Fitting a minibinder to a LuxR-family regulator from Thiocystis

A phenylalanine stands out on the strand that opens the target chain, offering a binder both a backbone to pair with and an aromatic ring to cover. The target is a LuxR-family transcriptional regulator from Thiocystis, or possibly one domain of it, and its partner is a 71-residue minibinder. All structures and binding outcomes here are computed, and none comes from an experiment.

Target sequence: MKPTSFRLPADALERLRTLTQPGESMAAVFQRALIALEGSPPPVSLDRLAARLDALEARLLALERERLPIVPDRPPMIAGDRDASILQRFQSGETKRAIARQLGIAESTVRAVLKRRAL

Starting binder: SRQTYRYSVSNPMRLRLKGRMRTVRVALDIEIVEDSDDPDGIDMTVYYASDELKDLVLSFMAEIARMVPAA

A model of the two together, with the target as the first chain:
């Protein structure tokens, strides 16, 4: 069995016990917490985490486009604007993989653009 | 003084493993240590069978922490 540890607040066990019903053990609280993971965000894998980060990035970009506009409407997807969008997204912290997904292009294309821009 | 509490939980769960969705029996052993000489917190340790469950265990620990936020 492999261990992993963390610290909880000093009153954590008492607080967890308040979540039990009469006659119920603490194991039931832990089992409910485990079951809750199946019904909300799936257990984390690298692929699923990457997909969730990509989805969050897409939602953030959509929200940014809806902000107060000193800016023109969304930029057209011409070749020059695509390269600028790739650079902006990469410099804002998006992964090359996420950029490729968001724009519907190959990750190698994103990589080539960034190399041409000396990044 | 130190008090140790142990619990075991098991549940079949649908998990994405190696790119495929599978139903896996997840079994965790949980150990909680309270120490009256350490009033700042308690230690919780979760035991699991294999590395493929590590991400699930981290999510479980985050769920427990959400249930008992510092307040």
């Amino acid at each position: 069995m492999k261990p992993t540890s963390f610290r909880l607040p000093a009153d954590a066990l008492e607080r967890l016990r308040t979540l039990t019903q009469p006659g119920e053990s603490m194991a039931a609280v832990f089992q409910r917490a485990l079951i809750a993971l199946e019904g909300s965000p799936p257990p984390v894998s690298l692929d699923r985490l990457a997909a969730r980060l990509d989805a969050l990035e897409a939602r953030l970009l959509a929200l940014e486009r809806e902000r107060l506009p000193i800016v023109p409407d969304r930029p057209p997807m011409i070749a020059g604007d695509r390269d600028a969008s790739i650079l902006q997204r990469f410099q804002s912290g998006e992964t090359k993989r996420a950029i490729a997904r968001q724009l519907g292009i190959a990750e190698s294309t994103v990589r080539a653009v960034l190399k041409r821009r000396a990044l | 003084s130190r008090q140790t509490y142990r619990y075991s939980v098991s549940n079949p769960m649908r998990l994405r493993l190696k790119g495929r969705m599978r139903t896996v029996r997840v079994a965790l052993d949980i150990e909680i240590v309270e120490d009256s000489d350490d009033p700042d917190g308690i230690d919780m340790t979760v035991y699991y069978a294999s590395d493929e469950l590590k991400d699930l265990v981290l999510s479980f620990m985050a769920e427990i922490a959400r249930m008992v936020p510092a307040a």

That phenylalanine is target F6. In the starting model, the binder's third strand pairs with target K2 through L8, while its other strands and its helix gather around target F30 and L34. Each round mutates the reference, meaning the best design so far, and is judged against it.

What happens with P69->A, at the end of the binder's helix, where the proline backbone hydrogen-bonds to target R15? Predicted binding is stronger, and this variant becomes the reference. A69 now lies against target L60, and binder L58 and A65 reach L49 and L56 on the same target helix. Removing the rigid proline may let the two helices settle together, outweighing a few contacts lost elsewhere.

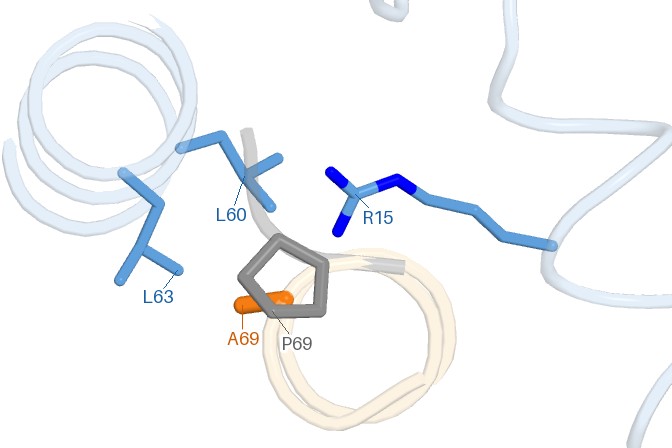
Binder P69->A with target R15, L60 and L63, showing the old side chain in gray, the new in orange and the target residues in blue. Each close-up shows one of several predicted models, with close polar atoms joined by dashes; the discussion ignores those that don't recur across predictions.

How does V46->Q fare in the binder's third strand, where valine shares backbone hydrogen bonding with target T4? Predicted affinity falls sharply, and the reference stays. The variant cannot be placed reliably on the target, so there are no contacts to explain the loss. Valine branches close to the backbone and favors strands, and a flexible, polar glutamine may support this one less well.

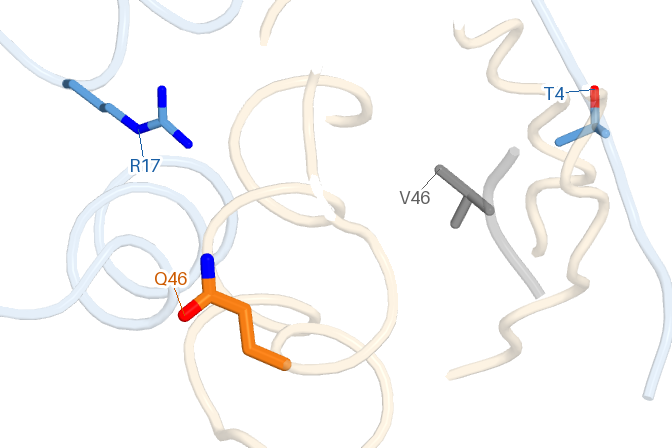
Binder V46->Q, overlaid on the earlier pose, with target T4 and R17.

What does V9->I do in the binder's first strand, where valine rests on target F30 and Q31? Predicted binding is about the same, so valine stays. Isoleucine keeps those neighbors and also reaches target A27 and L34. There seems to be room for the extra carbon, but little reward for it.

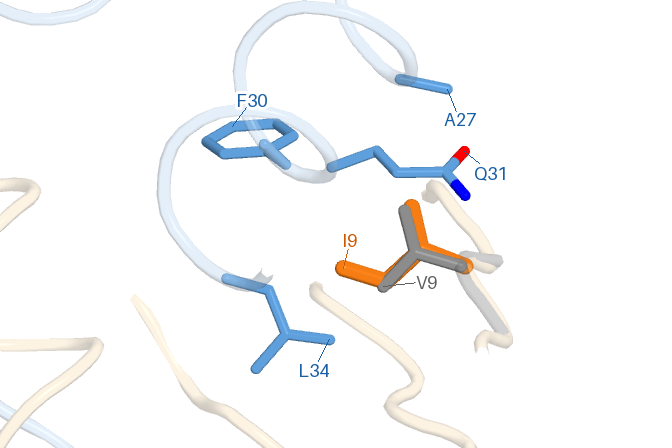
Binder V9->I among target A27, F30, Q31 and L34.

What if the binder takes N11->Q, M44->L and F60->L together? First-strand N11 hydrogen-bonds to target Q31 and touches I35, third-strand M44 pairs with target F6 and lies against F6 and L8, and helical F60 meets target F30, A33, L34 and L37. Predicted affinity holds level, and none is kept. Q11 and L44 reproduce the old contacts, while binder L60 loses target F30. Similar chemistry probably preserves the fit, although opposing effects could be cancelling.

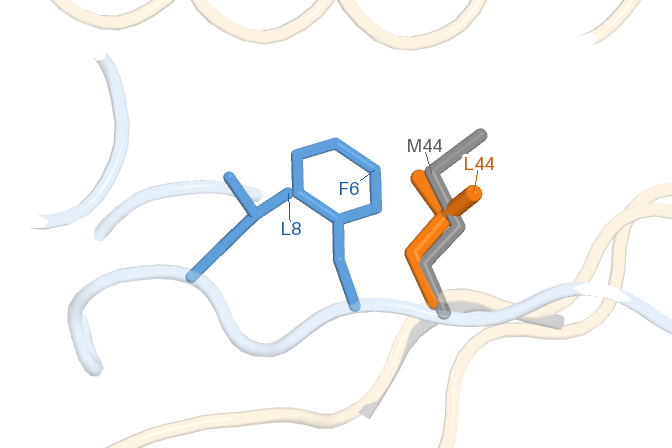
Binder M44->L, one of this round's mutations, with target F6 and L8.

And V46->I, at the binder position whose backbone pairs with target T4? The variant is an equally good predicted binder, near enough, and the reference stands. The pairing survives. Isoleucine is hydrophobic and branched like valine, which supports the idea that glutamine lacks the character this strand position needs.

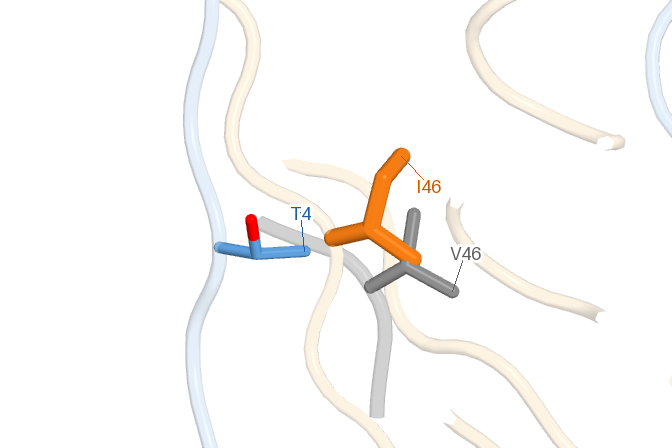
Binder V46->I opposite target T4.

How does binder M44->L behave alone, replacing the methionine that covers target F6 and L8? Predicted binding hardly moves, and methionine is retained. Leucine touches the same side chains and maintains the backbone pairing with F6, so either hydrophobic residue appears to suit the spot.

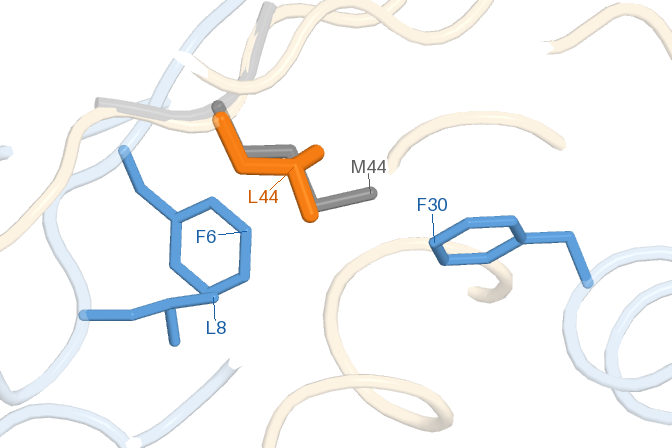
Binder M44->L with target F6, L8 and F30.

What follows from R66->E in the binder's helix, where arginine touches target L56 and sits near the like charge of target R52? The reversal is predicted to leave binding much as it is, and is not adopted. Glutamate only grazes target R52 and R59. It removes a possible repulsion but forms no steady salt bridge, which may be why the charge matters little.

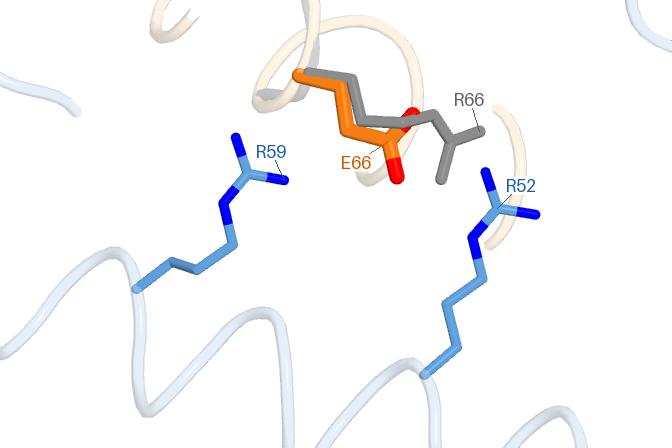
Binder R66->E near target R52 and R59.

What about R14->L in the binder's first strand, where the backbone hydrogen-bonds to target E38? Predicted affinity is essentially unchanged, and arginine stays. Leucine makes the same bond, as one might expect when the binder's share of it comes from the main chain.

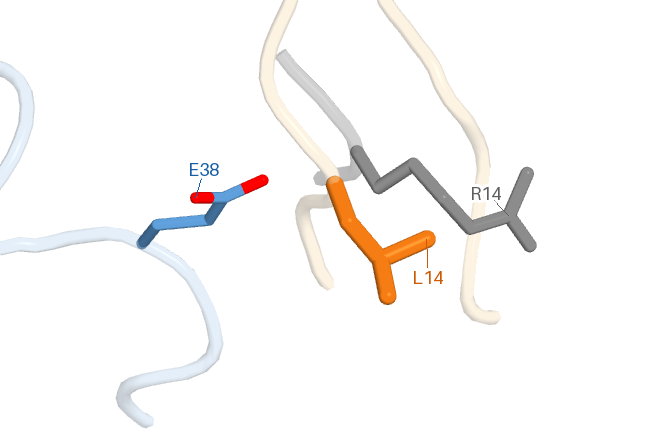
Binder R14->L beside target E38.

How do V9->I, Y47->F and A69->N work in combination? Binder V9 contacts target F30 and Q31, third-strand Y47 lies on target M1 and P3, and A69 meets target L60. There is no real change in predicted binding, and the set is dropped. I9 again adds target A27 and L34, F47 keeps the ring contacts without a hydroxyl, and N69 merely brushes target R15 and L60. The earlier gain at position 69 may therefore owe more to losing proline than to gaining alanine, though a combined round cannot settle this.

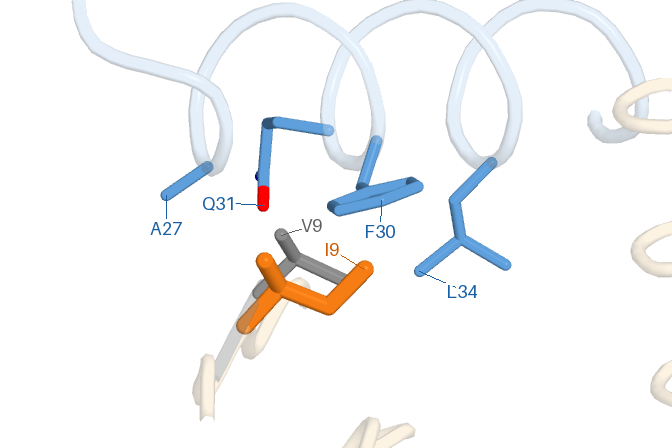
Binder V9->I, one of this round's mutations, with target A27, F30, Q31 and L34.

What comes of E34->Q in the binder's second strand, where glutamate only skims target A10 and L13? Predicted affinity stays about where it is, as does the reference. Glutamine is just as loosely engaged, suggesting that the charge contributes little at this edge.

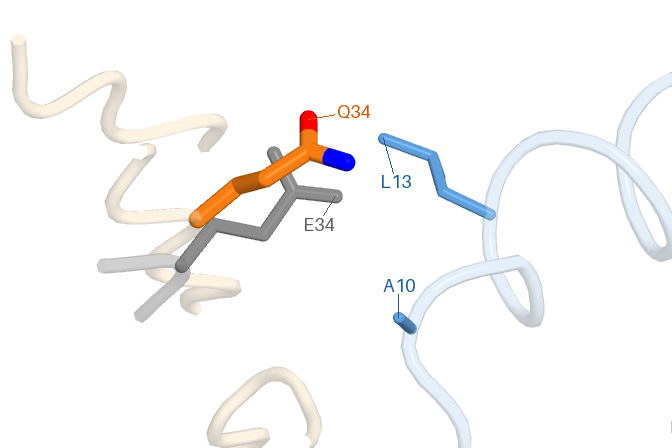
Binder E34->Q near target A10 and L13.

What if that same lightly engaged binder glutamate turns hydrophobic, through E34->I? Again predicted binding is similar, and the mutation is left behind. Isoleucine settles on target L13, but binder I32 loses its own contact with that leucine. One hydrophobic contact may simply be replacing another.

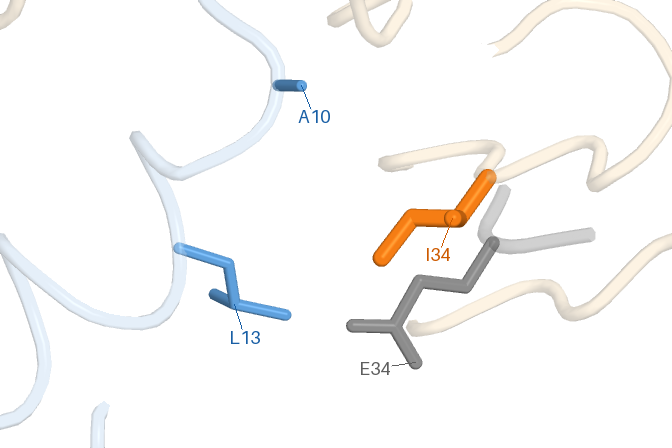
Binder E34->I with target A10 and L13.

How does the binder's helix respond to D55->A, E63->A and A65->I? In the reference, these positions touch target P43, A33 and L56 respectively. Together they are predicted to improve binding, and all three enter the new reference. A55 stays against target P43, A63 has no lasting contact, and I65 spans target F6, L56, E57 and L60. Binder L28 and L56 also pick up target L34. Isoleucine plausibly fills space between the target's strand and its distal helix, while shedding two acidic groups may ease burial. No single mutation can be given the credit.

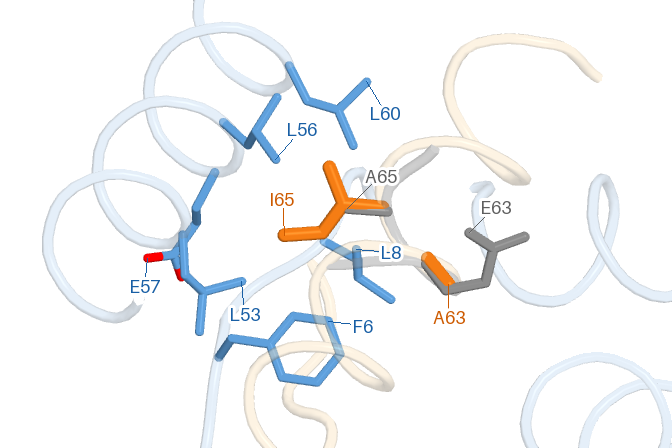
Binder A65->I and E63->A with target F6, L8, L53, L56, E57 and L60.

What is the effect of A27->F in the binder's second strand, where alanine scarcely reaches target M1? The result is a comparable predicted binder, so alanine remains. The ring does lie against M1, but a residue at the tip of a chain is often mobile and may offer little grip.

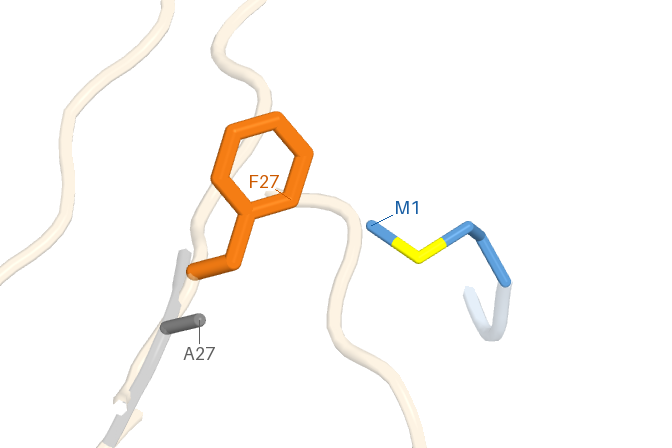
Binder A27->F beside target M1.

Where does N11->H lead, at the binder's first-strand position next to target I35? Predicted affinity is little changed, and the reference keeps asparagine. Histidine touches I35 as well, so this position seems to accept several polar side chains.

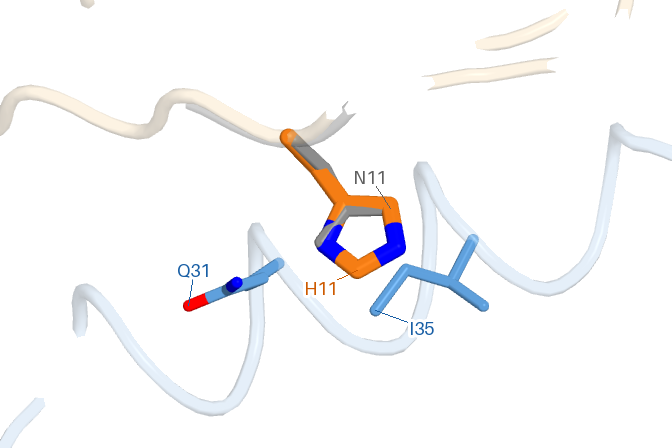
Binder N11->H with target Q31 and I35.

What do M44->R, V46->P and A71->M do together? Binder M44 pairs with target F6 and contacts F6, L8 and F30, V46 pairs with target T4, and terminal A71 touches target R15. Predicted binding is far weaker, and all three are discarded. No dependable arrangement of the complex emerges. Arginine would put a charge among hydrophobic groups, and proline lacks the backbone hydrogen used in strand pairing. Both are plausible causes, but their effects cannot be separated from each other or from that of M71.

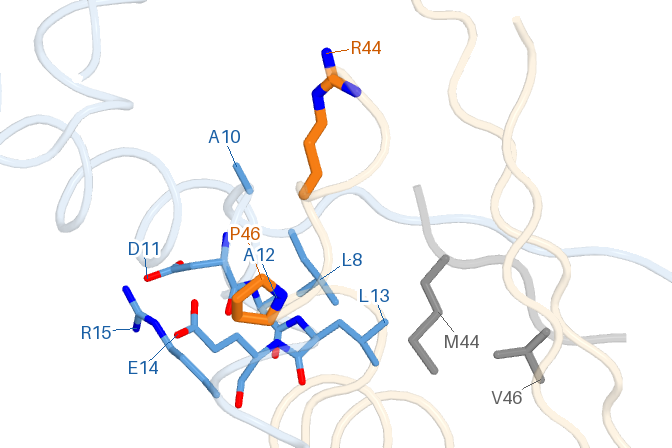
Binder M44->R and V46->P, overlaid on the earlier pose, with target L8 and A10 through R15.

How does I65->W fare in the binder's helix, where isoleucine contacts target F6, L56, E57 and L60? This variant is a poorer predicted binder, and isoleucine stays. Tryptophan keeps those partners and adds target L8 and L53, yet binder L58, I64 and V68 lose target A50, F6 and L8 respectively. The bulky ring probably wedges its neighbors away from the target.

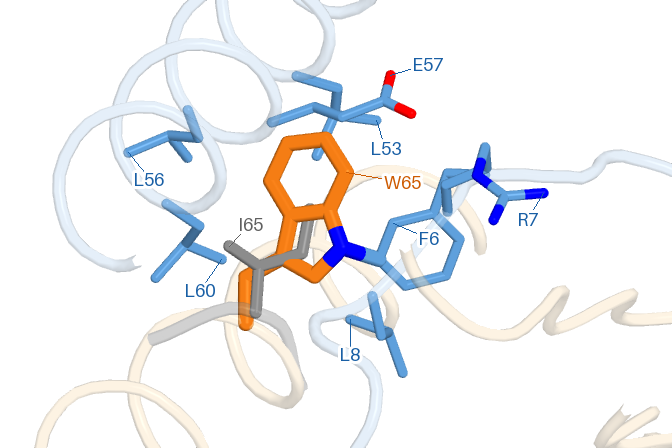
Binder I65->W among target F6, R7, L8, L53, L56, E57 and L60.

The best design overall carries D55->A, E63->A, A65->I and P69->A. Its predicted binding is much stronger than that of the starting binder, and its interface is modelled with confidence.

Final binder: SRQTYRYSVSNPMRLRLKGRMRTVRVALDIEIVEDSDDPDGIDMTVYYASDELKALVLSFMAAIIRMVAAA

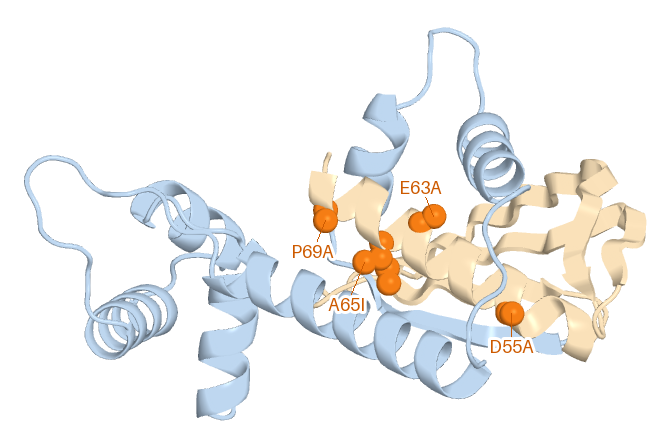
The whole final complex, with the target in pale blue, the binder in pale orange and the side chains that differ from the start as orange spheres.

The predictions favor a binder that extends the target's opening strand. Binder I42, M44, V46 and Y48 pair with target L8, F6, T4 and K2, flanked by salt bridges from binder D38 and D43 to target R7 and from binder D51 to target K2. Position 44 suits methionine or leucine, and position 46 valine or isoleucine. Hydrophobic binder residues such as Y7, V9, L28, F60 and I64 cover the patch around target F30 and L34.

They also favor a binder helix that meets the target's leucine-rich distal helix, with leucine at 58, a medium-sized hydrophobic side chain at 65 and no proline at 69. The alanines at 55 and 63 accompany this fit, with their separate worth unknown. Extra contacts at binder positions 9, 27 and 34 bring no clear predicted gain. The choices to avoid are glutamine at 46, a charge at 44 combined with proline at 46, and a ring as large as tryptophan at 65.